# Reading a nanobody interface on an acyl carrier protein

The target is an acyl carrier protein from Actinomycetota, possibly one domain of a longer chain. The binder is a nanobody of 114 residues, numbered here straight along the chain, not by an antibody scheme.

Target sequence: MRKKGELVSDHTYEDRLAIREALQQFGRLNRPVAQLSDDSDLFAVGFTSHATVNVMLAIEDALDIEFPDELLNRSTFASIDSLAGAVQLSRGQL

Starting nanobody: QVQLVESGGGLVQAGGSLRLSCAASGSNFSNYVMGWYRQAPGKQRELVAAIASTDITLYADSVKGRFTLSRDNAKNTVYLQMNSLKPEDTAVYYCNVRAYYSYWGQGTQVTVSS

Predicted starting complex, target first:
Amino acid sequence: MRKKGELVSDHTYEDRLAIREALQQFGRLNRPVAQLSDDSDLFAVGFTSHATVNVMLAIEDALDIEFPDELLNRSTFASIDSLAGAVQLSRGQL
Amino acid sequence: QVQLVESGGGLVQAGGSLRLSCAASGSNFSNYVMGWYRQAPGKQRELVAAIASTDITLYADSVKGRFTLSRDNAKNTVYLQMNSLKPEDTAVYYCNVRAYYSYWGQGTQVTVSS
């Protein structure tokens, strides 16, 4: 069936809020997450490979999703924007 | 009304290339996941590639390294560049947008001969 769907329903705010909370709690960044734009390079502000696992798990738990293995790479964790894209793709898996 | 129009399918020899396009109209989809699924006769529809609103991409294992998905938000269009095509890539390819509802194109046939 071709759906006559509405384009206003998305999870953009919820996803980015969960990402920012996870980064604040587990990212070990060298500045407050509130000072970052969504396109800020997280690795440039102290995000380490070790912290990415904890941030990923926090996002998965908060949003009840599971990141596909194919997205578990450095570029996915480079910014709030890239993390939001990974969340969008992970929701579409379901 | 939302419409998705696929183009670029056809018959190609193994090892060849095709570029699929999906032009969306009726709304702006820059904030949503867009992508391609395919269905071979007698098989379930499967994901080929999807691109997030922030351009992060996901590929099926069977197409990684051979297919590249991109989007042009100004044209409300996604492109699937398919290289090194194999007979097992033969299928109807469907454009998809994941908004509140899933929207699907009518499909375009890709046939890869040996």

Every structure and every binding outcome below is a computer prediction, not a laboratory measurement.

The site combines two kinds of surface. Helical stretches of the target supply E70, L71, S75, T76, D81, S82, G85, A86, Q88, L89 and S90. Loops supply M1, K3, K4, G5, E6, L7, V8, P68, Q93 and L94. So there are greasy patches around the leucines and V8, acidic spots at E70, D81 and E6, and basic ones at K3 and K4. The starting nanobody has no reliably predicted placement on this surface, so its early contacts can't be read. Each mutant is compared with the running best, the strongest predicted design up to that point.

1. What verdict would you give a triple swap, T to N at position 54, I to R at position 56 and R to H at position 98, for binding the target? The first two positions are in the binder's CDR2 and the third is in CDR3. None of the old residues has a dependable contact to lose, because the starting pose is uncertain. Unfavourable: predicted binding goes down, and the start remains the running best. The mutant's pose is no clearer, so no contact explains the drop. With three swaps made together, the blame can't be assigned to any one of them.

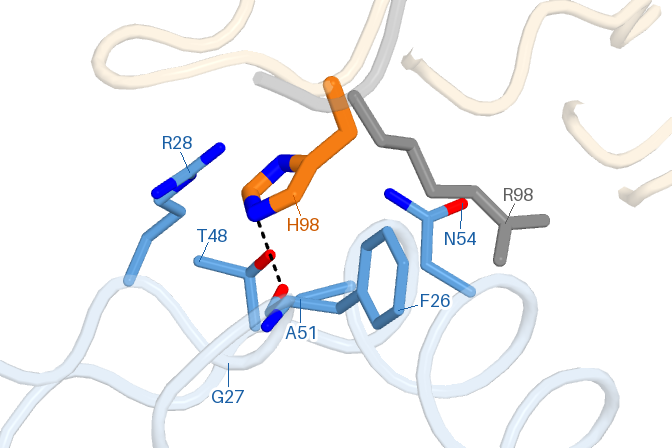
Close-up of R to H at position 98, with the old binder laid onto the new pose: old side chain gray, new one orange, and target residues including R28, T48 and N54 blue. Each close-up shows one of several predicted models, with close polar atoms joined by dashes; only those that persist from model to model count as bonds in the text.

2. How would I to Y at position 56 change the interaction with the target? This CDR2 swap trades a compact greasy side chain for a larger aromatic one with a polar end. The old isoleucine still has no trustworthy contacts. The swap would weaken the predicted interaction, and the running best stays as it is. The tyrosine isn't placed with confidence either. Its greater bulk may suit this position poorly, but no contact is available to support that.

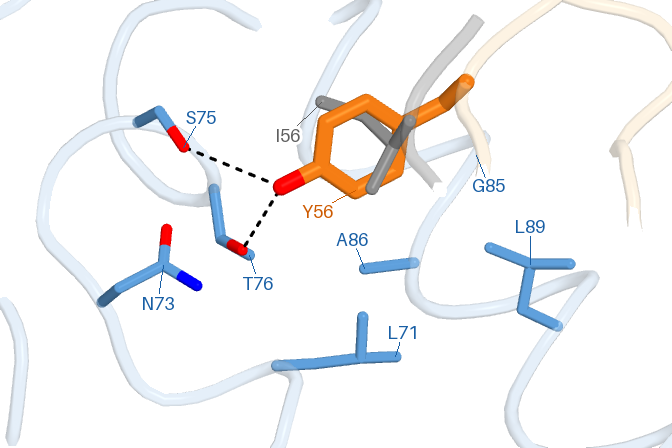
Close-up of I to Y at position 56, with target residues including L71, S75, A86 and L89.

3. Does A to P at position 50 improve binding to the target? A50 is at the start of CDR2, and its small side chain has no dependable contact in the running best. No, the predicted effect is roughly neutral, so the alanine is kept. The proline has no clear partner on the target, and the contacts give no reason for either a gain or a loss.

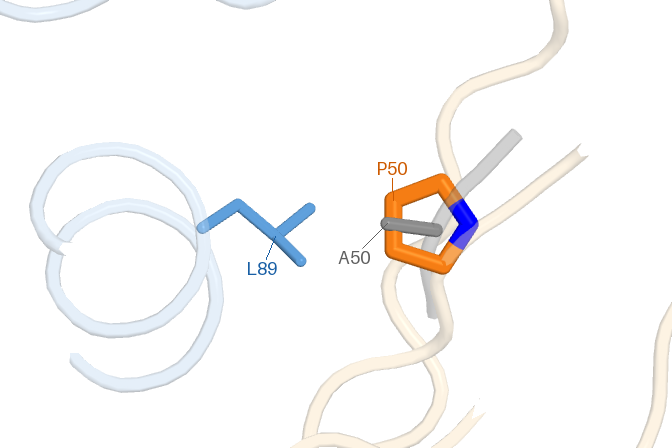
Close-up of A to P at position 50, with target residue L89.

4. What happens to binding if we go with T to P at position 54? The old CDR2 threonine is small and polar, and its surroundings can't yet be read. Predicted binding improves, and this mutant becomes the running best. Now there is a pose to discuss: P54 sits against the target's S82. Proline is less polar than threonine and can't flex its backbone as freely, and either property may help here.

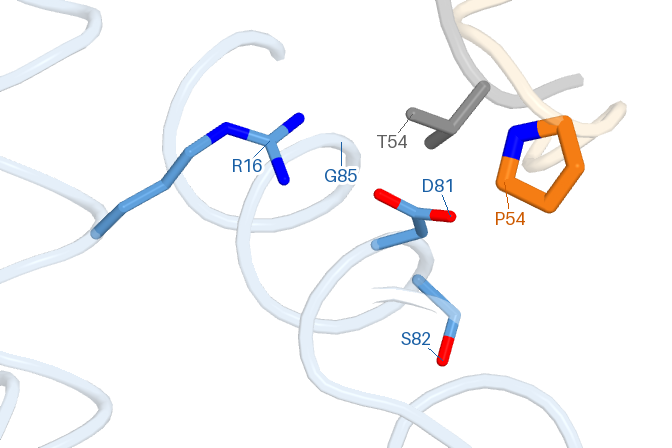
Close-up of T to P at position 54, with target residues R16, D81, S82 and G85.

5. What verdict would you give V to I at position 33, I to L at position 56 and Y to D at position 100, all together? In the running best, V33 in CDR1 lies against the target's Q88 and L89, and I56 rests on S82 and L89. Y100 in CDR3 forms a backbone-to-backbone hydrogen bond with V8. Unfavourable: predicted binding falls by a wide margin, and the running best stands. The readable pose is gone, and all three sets of contacts go with it. The first two swaps are mild in chemistry, while the third puts a negative charge in place of an aromatic ring. That makes D100 a reasonable suspect, but the mutant doesn't isolate it.

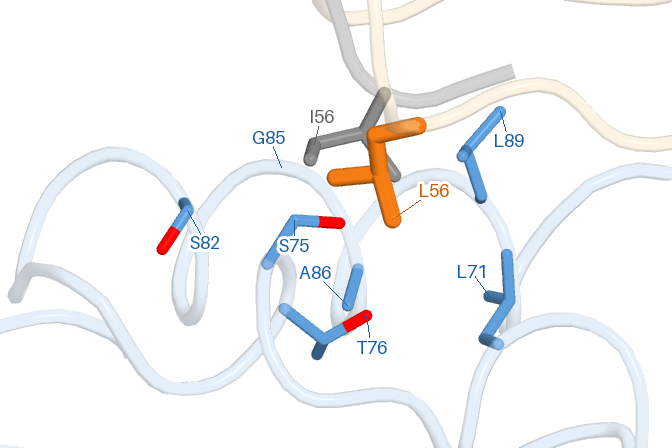
Close-up of I to L at position 56, with target residues including L71, S82, A86 and L89.

6. How would Y to H at position 59 and S to D at position 102 change the interaction? Y59, at the end of CDR2, touches the target's E70 and also bonds to it through its own backbone. S102, in CDR3, touches E6 and shares a backbone-to-backbone hydrogen bond with it. The pair would strengthen the predicted interaction, and both swaps are carried forward. H59 keeps the backbone bond to E70 and adds one from its side chain, while D102 forms a salt bridge with the target's R2. Both new contacts pair suitable polar or charged groups, which probably helps, though the two contributions can't be separated.

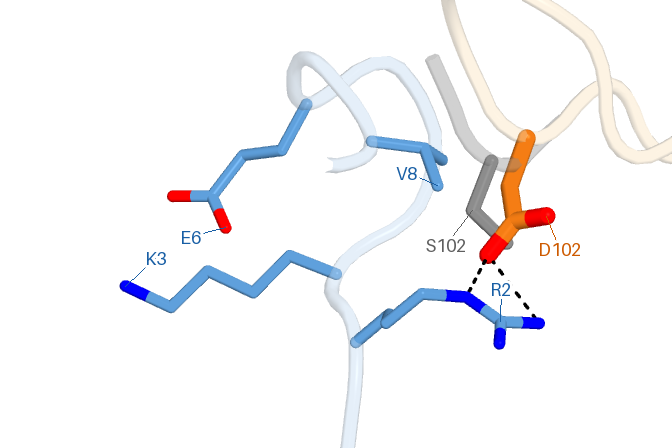
Close-up of S to D at position 102, with target residues R2, K3, E6 and V8.

7. Does R to Y at position 98 improve binding to the target? R98 in CDR3 reaches V8 and R2, which places two positive charges close together. No, it makes predicted binding worse, so the arginine stays. Y98 still rests on V8 but no longer touches R2. Removing the crowded charge is evidently not enough by itself, and the broad aromatic ring may be a poorer fit than a slim, flexible chain.

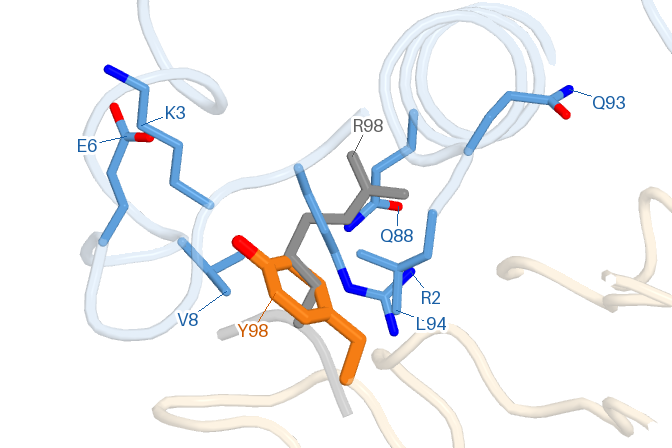
Close-up of R to Y at position 98, with target residues including R2, V8, Q88 and L94.

8. What happens to binding if we go with L to F at position 58 and R to E at position 98? L58, in CDR2, nestles against the target's P68, E70 and L89. R98 is still beside R2 and V8. Predicted binding gets much weaker, and the running best is unchanged. Neither new residue has a dependable placement. On charge alone, a glutamate near R2 might have looked attractive, but this mutant gives no sign of such a benefit. It also can't say which of the two swaps does the harm.

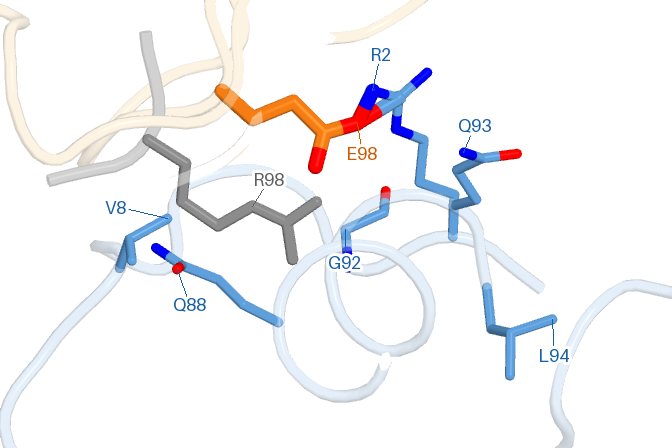
Close-up of R to E at position 98, with target residues including R2, V8, Q93 and L94.

9. What verdict would you give R to K at position 98? The starting point is the same: an arginine touching V8 and R2, with like charges near each other. Favourable: predicted binding goes up, and K98 joins the running best. The lysine now lies along V8 and L94 and is no longer listed against R2. Elsewhere, the binder's Y103 comes to rest on K4, and the side chain of Q106 bonds to the backbone of M1. Lysine is still positive, but it has a slimmer end than arginine, and its long greasy stem probably suits V8 and L94.

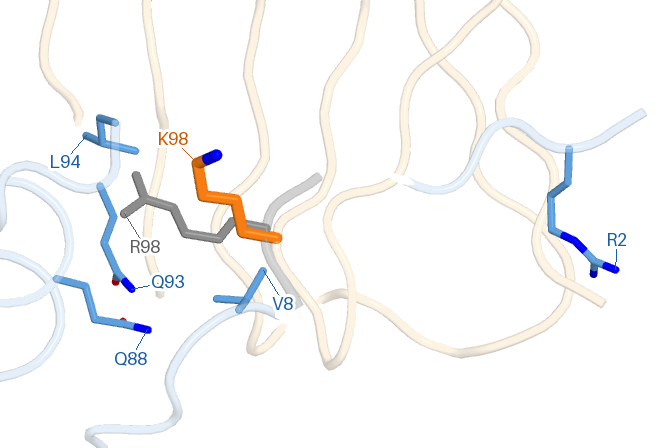
Close-up of R to K at position 98, with target residues R2, V8, Q88, Q93 and L94.

10. How would P to T at position 54 change the interaction? This restores the starting residue, now in an improved background where P54 touches both D81 and S82. It would weaken the predicted interaction severely, and the proline stays. T54 touches D81 and its side chain bonds to that residue's backbone, but the contact with S82 is lost. The binder's N31 and S53 gain hydrogen bonds to Q88. Meanwhile L47 loses L94, I56 loses A86 and L58 loses L89. The added polar contacts seem not to repay the lost greasy ones.

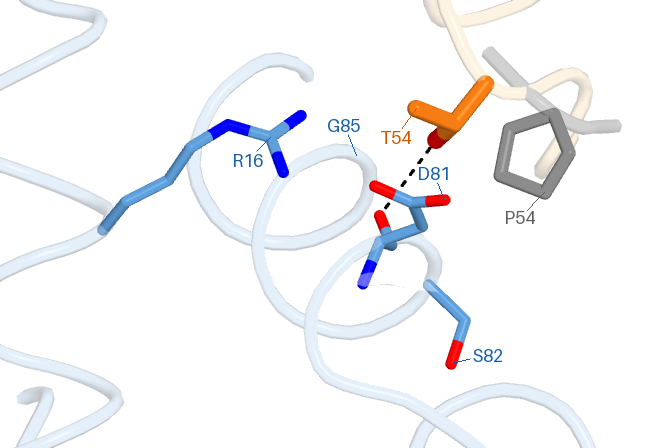
Close-up of P to T at position 54, with target residues R16, D81, S82 and G85.

11. Does P to I at position 54 improve binding to the target? Here the proline, resting on D81 and S82, gives way to a greasy side chain that is larger and more flexible. No, it makes predicted binding far worse, and P54 remains. I54 touches the same two target residues, so its own contacts don't explain the fall. The losses are nearby: L47 leaves L94, I56 leaves A86 and L58 leaves L71, while N31 and S53 again bond to Q88. Proline's stiffness may help hold this loop in place, since neither a polar nor a greasy replacement does its job.

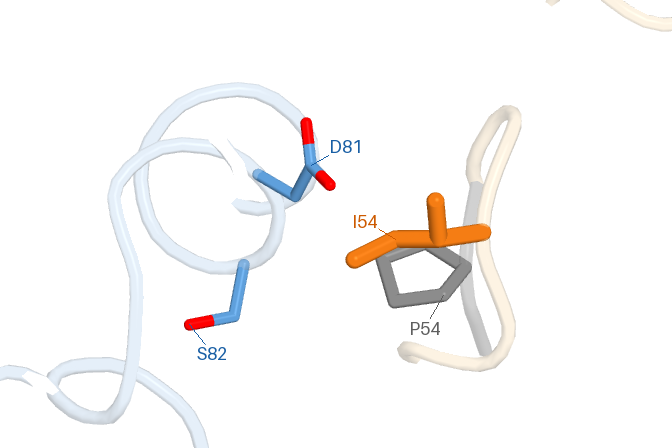
Close-up of P to I at position 54, with target residues D81 and S82.

12. What happens to binding if we go with Y to F at position 101 and Y to I at position 103? Both tyrosines are in CDR3. Y101 lies against the target's K4 and L7, and Y103 against R2 and K4. Predicted binding gets weaker, so both tyrosines are kept. F101 only grazes L7, and I103 has no lasting contact. Their neighbour D102 also loses its backbone bonds to G5 and E6. The pair probably costs the loop its grip on this basic stretch, but the share due to each swap is unknown.

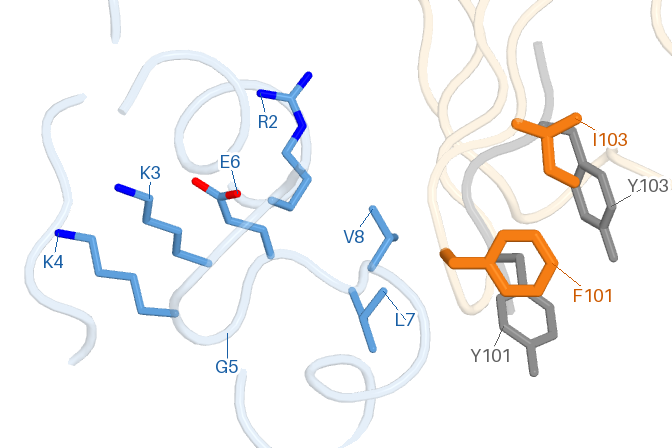
Close-up of Y to F at position 101 and Y to I at position 103, with target residues including R2, K4, E6 and L7.

13. What verdict would you give N to R at position 31, L to R at position 58 and Y to E at position 100? N31 has no lasting contact. L58 rests on P68, E70, L71 and L89. Y100 touches L7 and bonds backbone to backbone with V8. Favourable: predicted binding goes up, and all three swaps enter the running best. R58 now lies along P68, L89 and L94, and its side chain bonds to the backbone of L89. E100 keeps the backbone bond but leaves L7, and R31 still touches nothing steadily. Arginine's length and polar end may let it do both jobs at position 58, though the gain belongs to the trio.

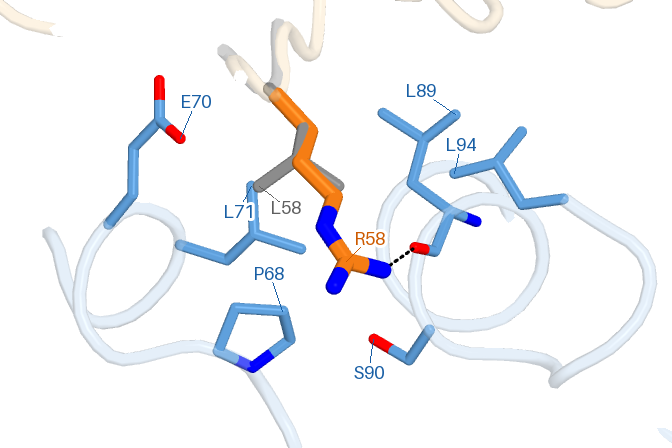
Close-up of L to R at position 58, with target residues including P68, E70, L89 and L94.

14. How would P to T at position 54, I to L at position 56 and H to Y at position 59 change the interaction? P54 touches D81 and S82. I56 fills a patch formed by S82, G85, A86 and L89. H59 holds E70 through both its backbone and its side chain. The trio would weaken the predicted interaction drastically, and none of it is kept. The whole pose shifts: T54 keeps only S82, L56 moves to L71 and L89, and Y59 loses E70 altogether. Losing the polar hold on E70 is a likely part of the cost, but the three effects can't be untangled.

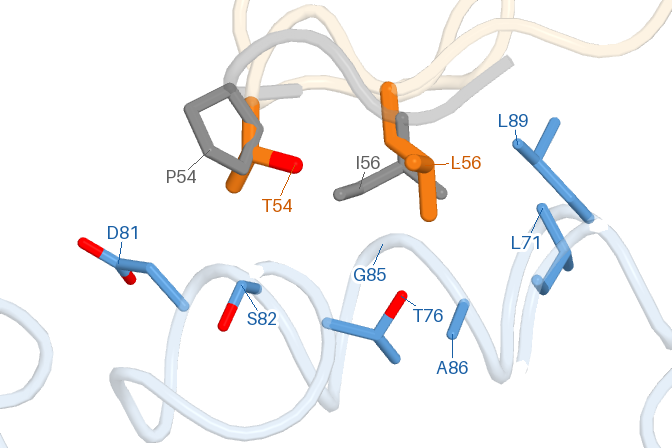
Close-up of I to L at position 56 and P to T at position 54, with target residues including L71, D81, S82 and L89.

15. Does R to G at position 58 improve binding to the target? R58 lies along P68, L89 and L94 and bonds to the backbone of L89. No, it makes predicted binding far worse, and the arginine stays. G58 merely skims E70, L89 and L94. Around it, A50 and K98 both lose L94, and H59 no longer rests on E70. Glycine has no side chain to fill the space or make the bond, which likely accounts for much of the loss.

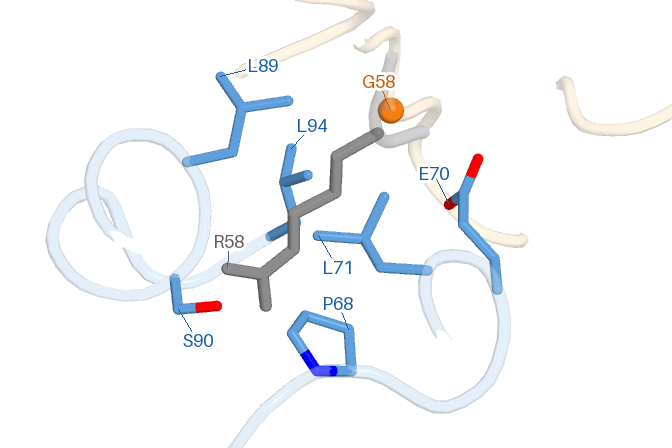
Close-up of R to G at position 58, with target residues including P68, E70, L89 and L94.

16. What happens to binding if we go with A to S at position 50 and Y to N at position 103? A50 rests on L94, and Y103 on K4. Predicted binding gets far weaker, and the running best holds. S50 barely meets L89, and N103 finds no stable partner. K98 also loses L94, and W104 loses its backbone bond to K3. Serine is more polar than alanine and asparagine lacks tyrosine's ring, so both could plausibly hurt, in proportions this mutant can't reveal.

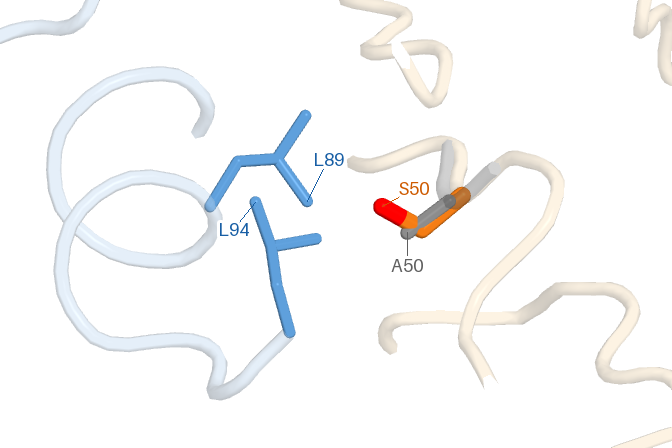
Close-up of A to S at position 50, with target residues L89 and L94.

The overall best is therefore the mutant from paragraph 13. It differs from the start at positions 31, 54, 58, 59, 98, 100 and 102, and is predicted to bind far better, with a confident pose.

Final nanobody: QVQLVESGGGLVQAGGSLRLSCAASGSNFSRYVMGWYRQAPGKQRELVAAIASPDITRHADSVKGRFTLSRDNAKNTVYLQMNSLKPEDTAVYYCNVKAEYDYWGQGTQVTVSS

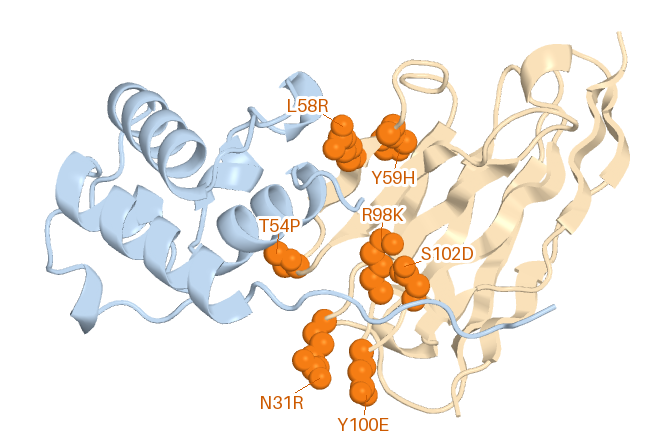
The whole final complex, with the target pale blue, the binder pale orange, and the side chains that differ from the start shown as orange spheres.

What does this target want from a binder? The predictions favor a CDR2 that settles into the greasy patch around L89 and L94. Position 54 has the clearest preference: proline beats both threonine and isoleucine when each is tested alone. Position 58 favors a long side chain that can cover P68, L89 and L94 while bonding to the backbone of L89. Arginine does this, and cutting it back to glycine is very costly. Position 56 favors isoleucine. Tyrosine alone does worse, though in a background without a clear pose, and leucine appears only in losing combinations.

At position 59, histidine suits acidic E70, although its swaps always came with others. Small, greasy residues at 33 and 50 fit against L89 and L94 respectively, but the evidence for keeping them exactly as they are is indirect.

In CDR3, position 98 favors lysine, whose stem lies on V8 and L94; arginine and tyrosine are each weaker in direct comparisons. Tyrosines at 101 and 103 cover K4, and losing them is linked to weaker predicted binding, always in company. Position 102 carries aspartate, which bonds through its backbone to G5 and E6 in the final pose. Its earlier salt bridge with R2 is no longer listed there. Position 100 mainly offers a backbone bond to V8, and glutamate is tolerated as part of a winning trio.

The things to avoid are a flexible replacement for P54, a missing side chain at 58, and swaps that loosen the tyrosines' hold on K4. A new hydrogen bond is also no guarantee of a gain: at position 54, threonine adds one while greasy contacts nearby fall away.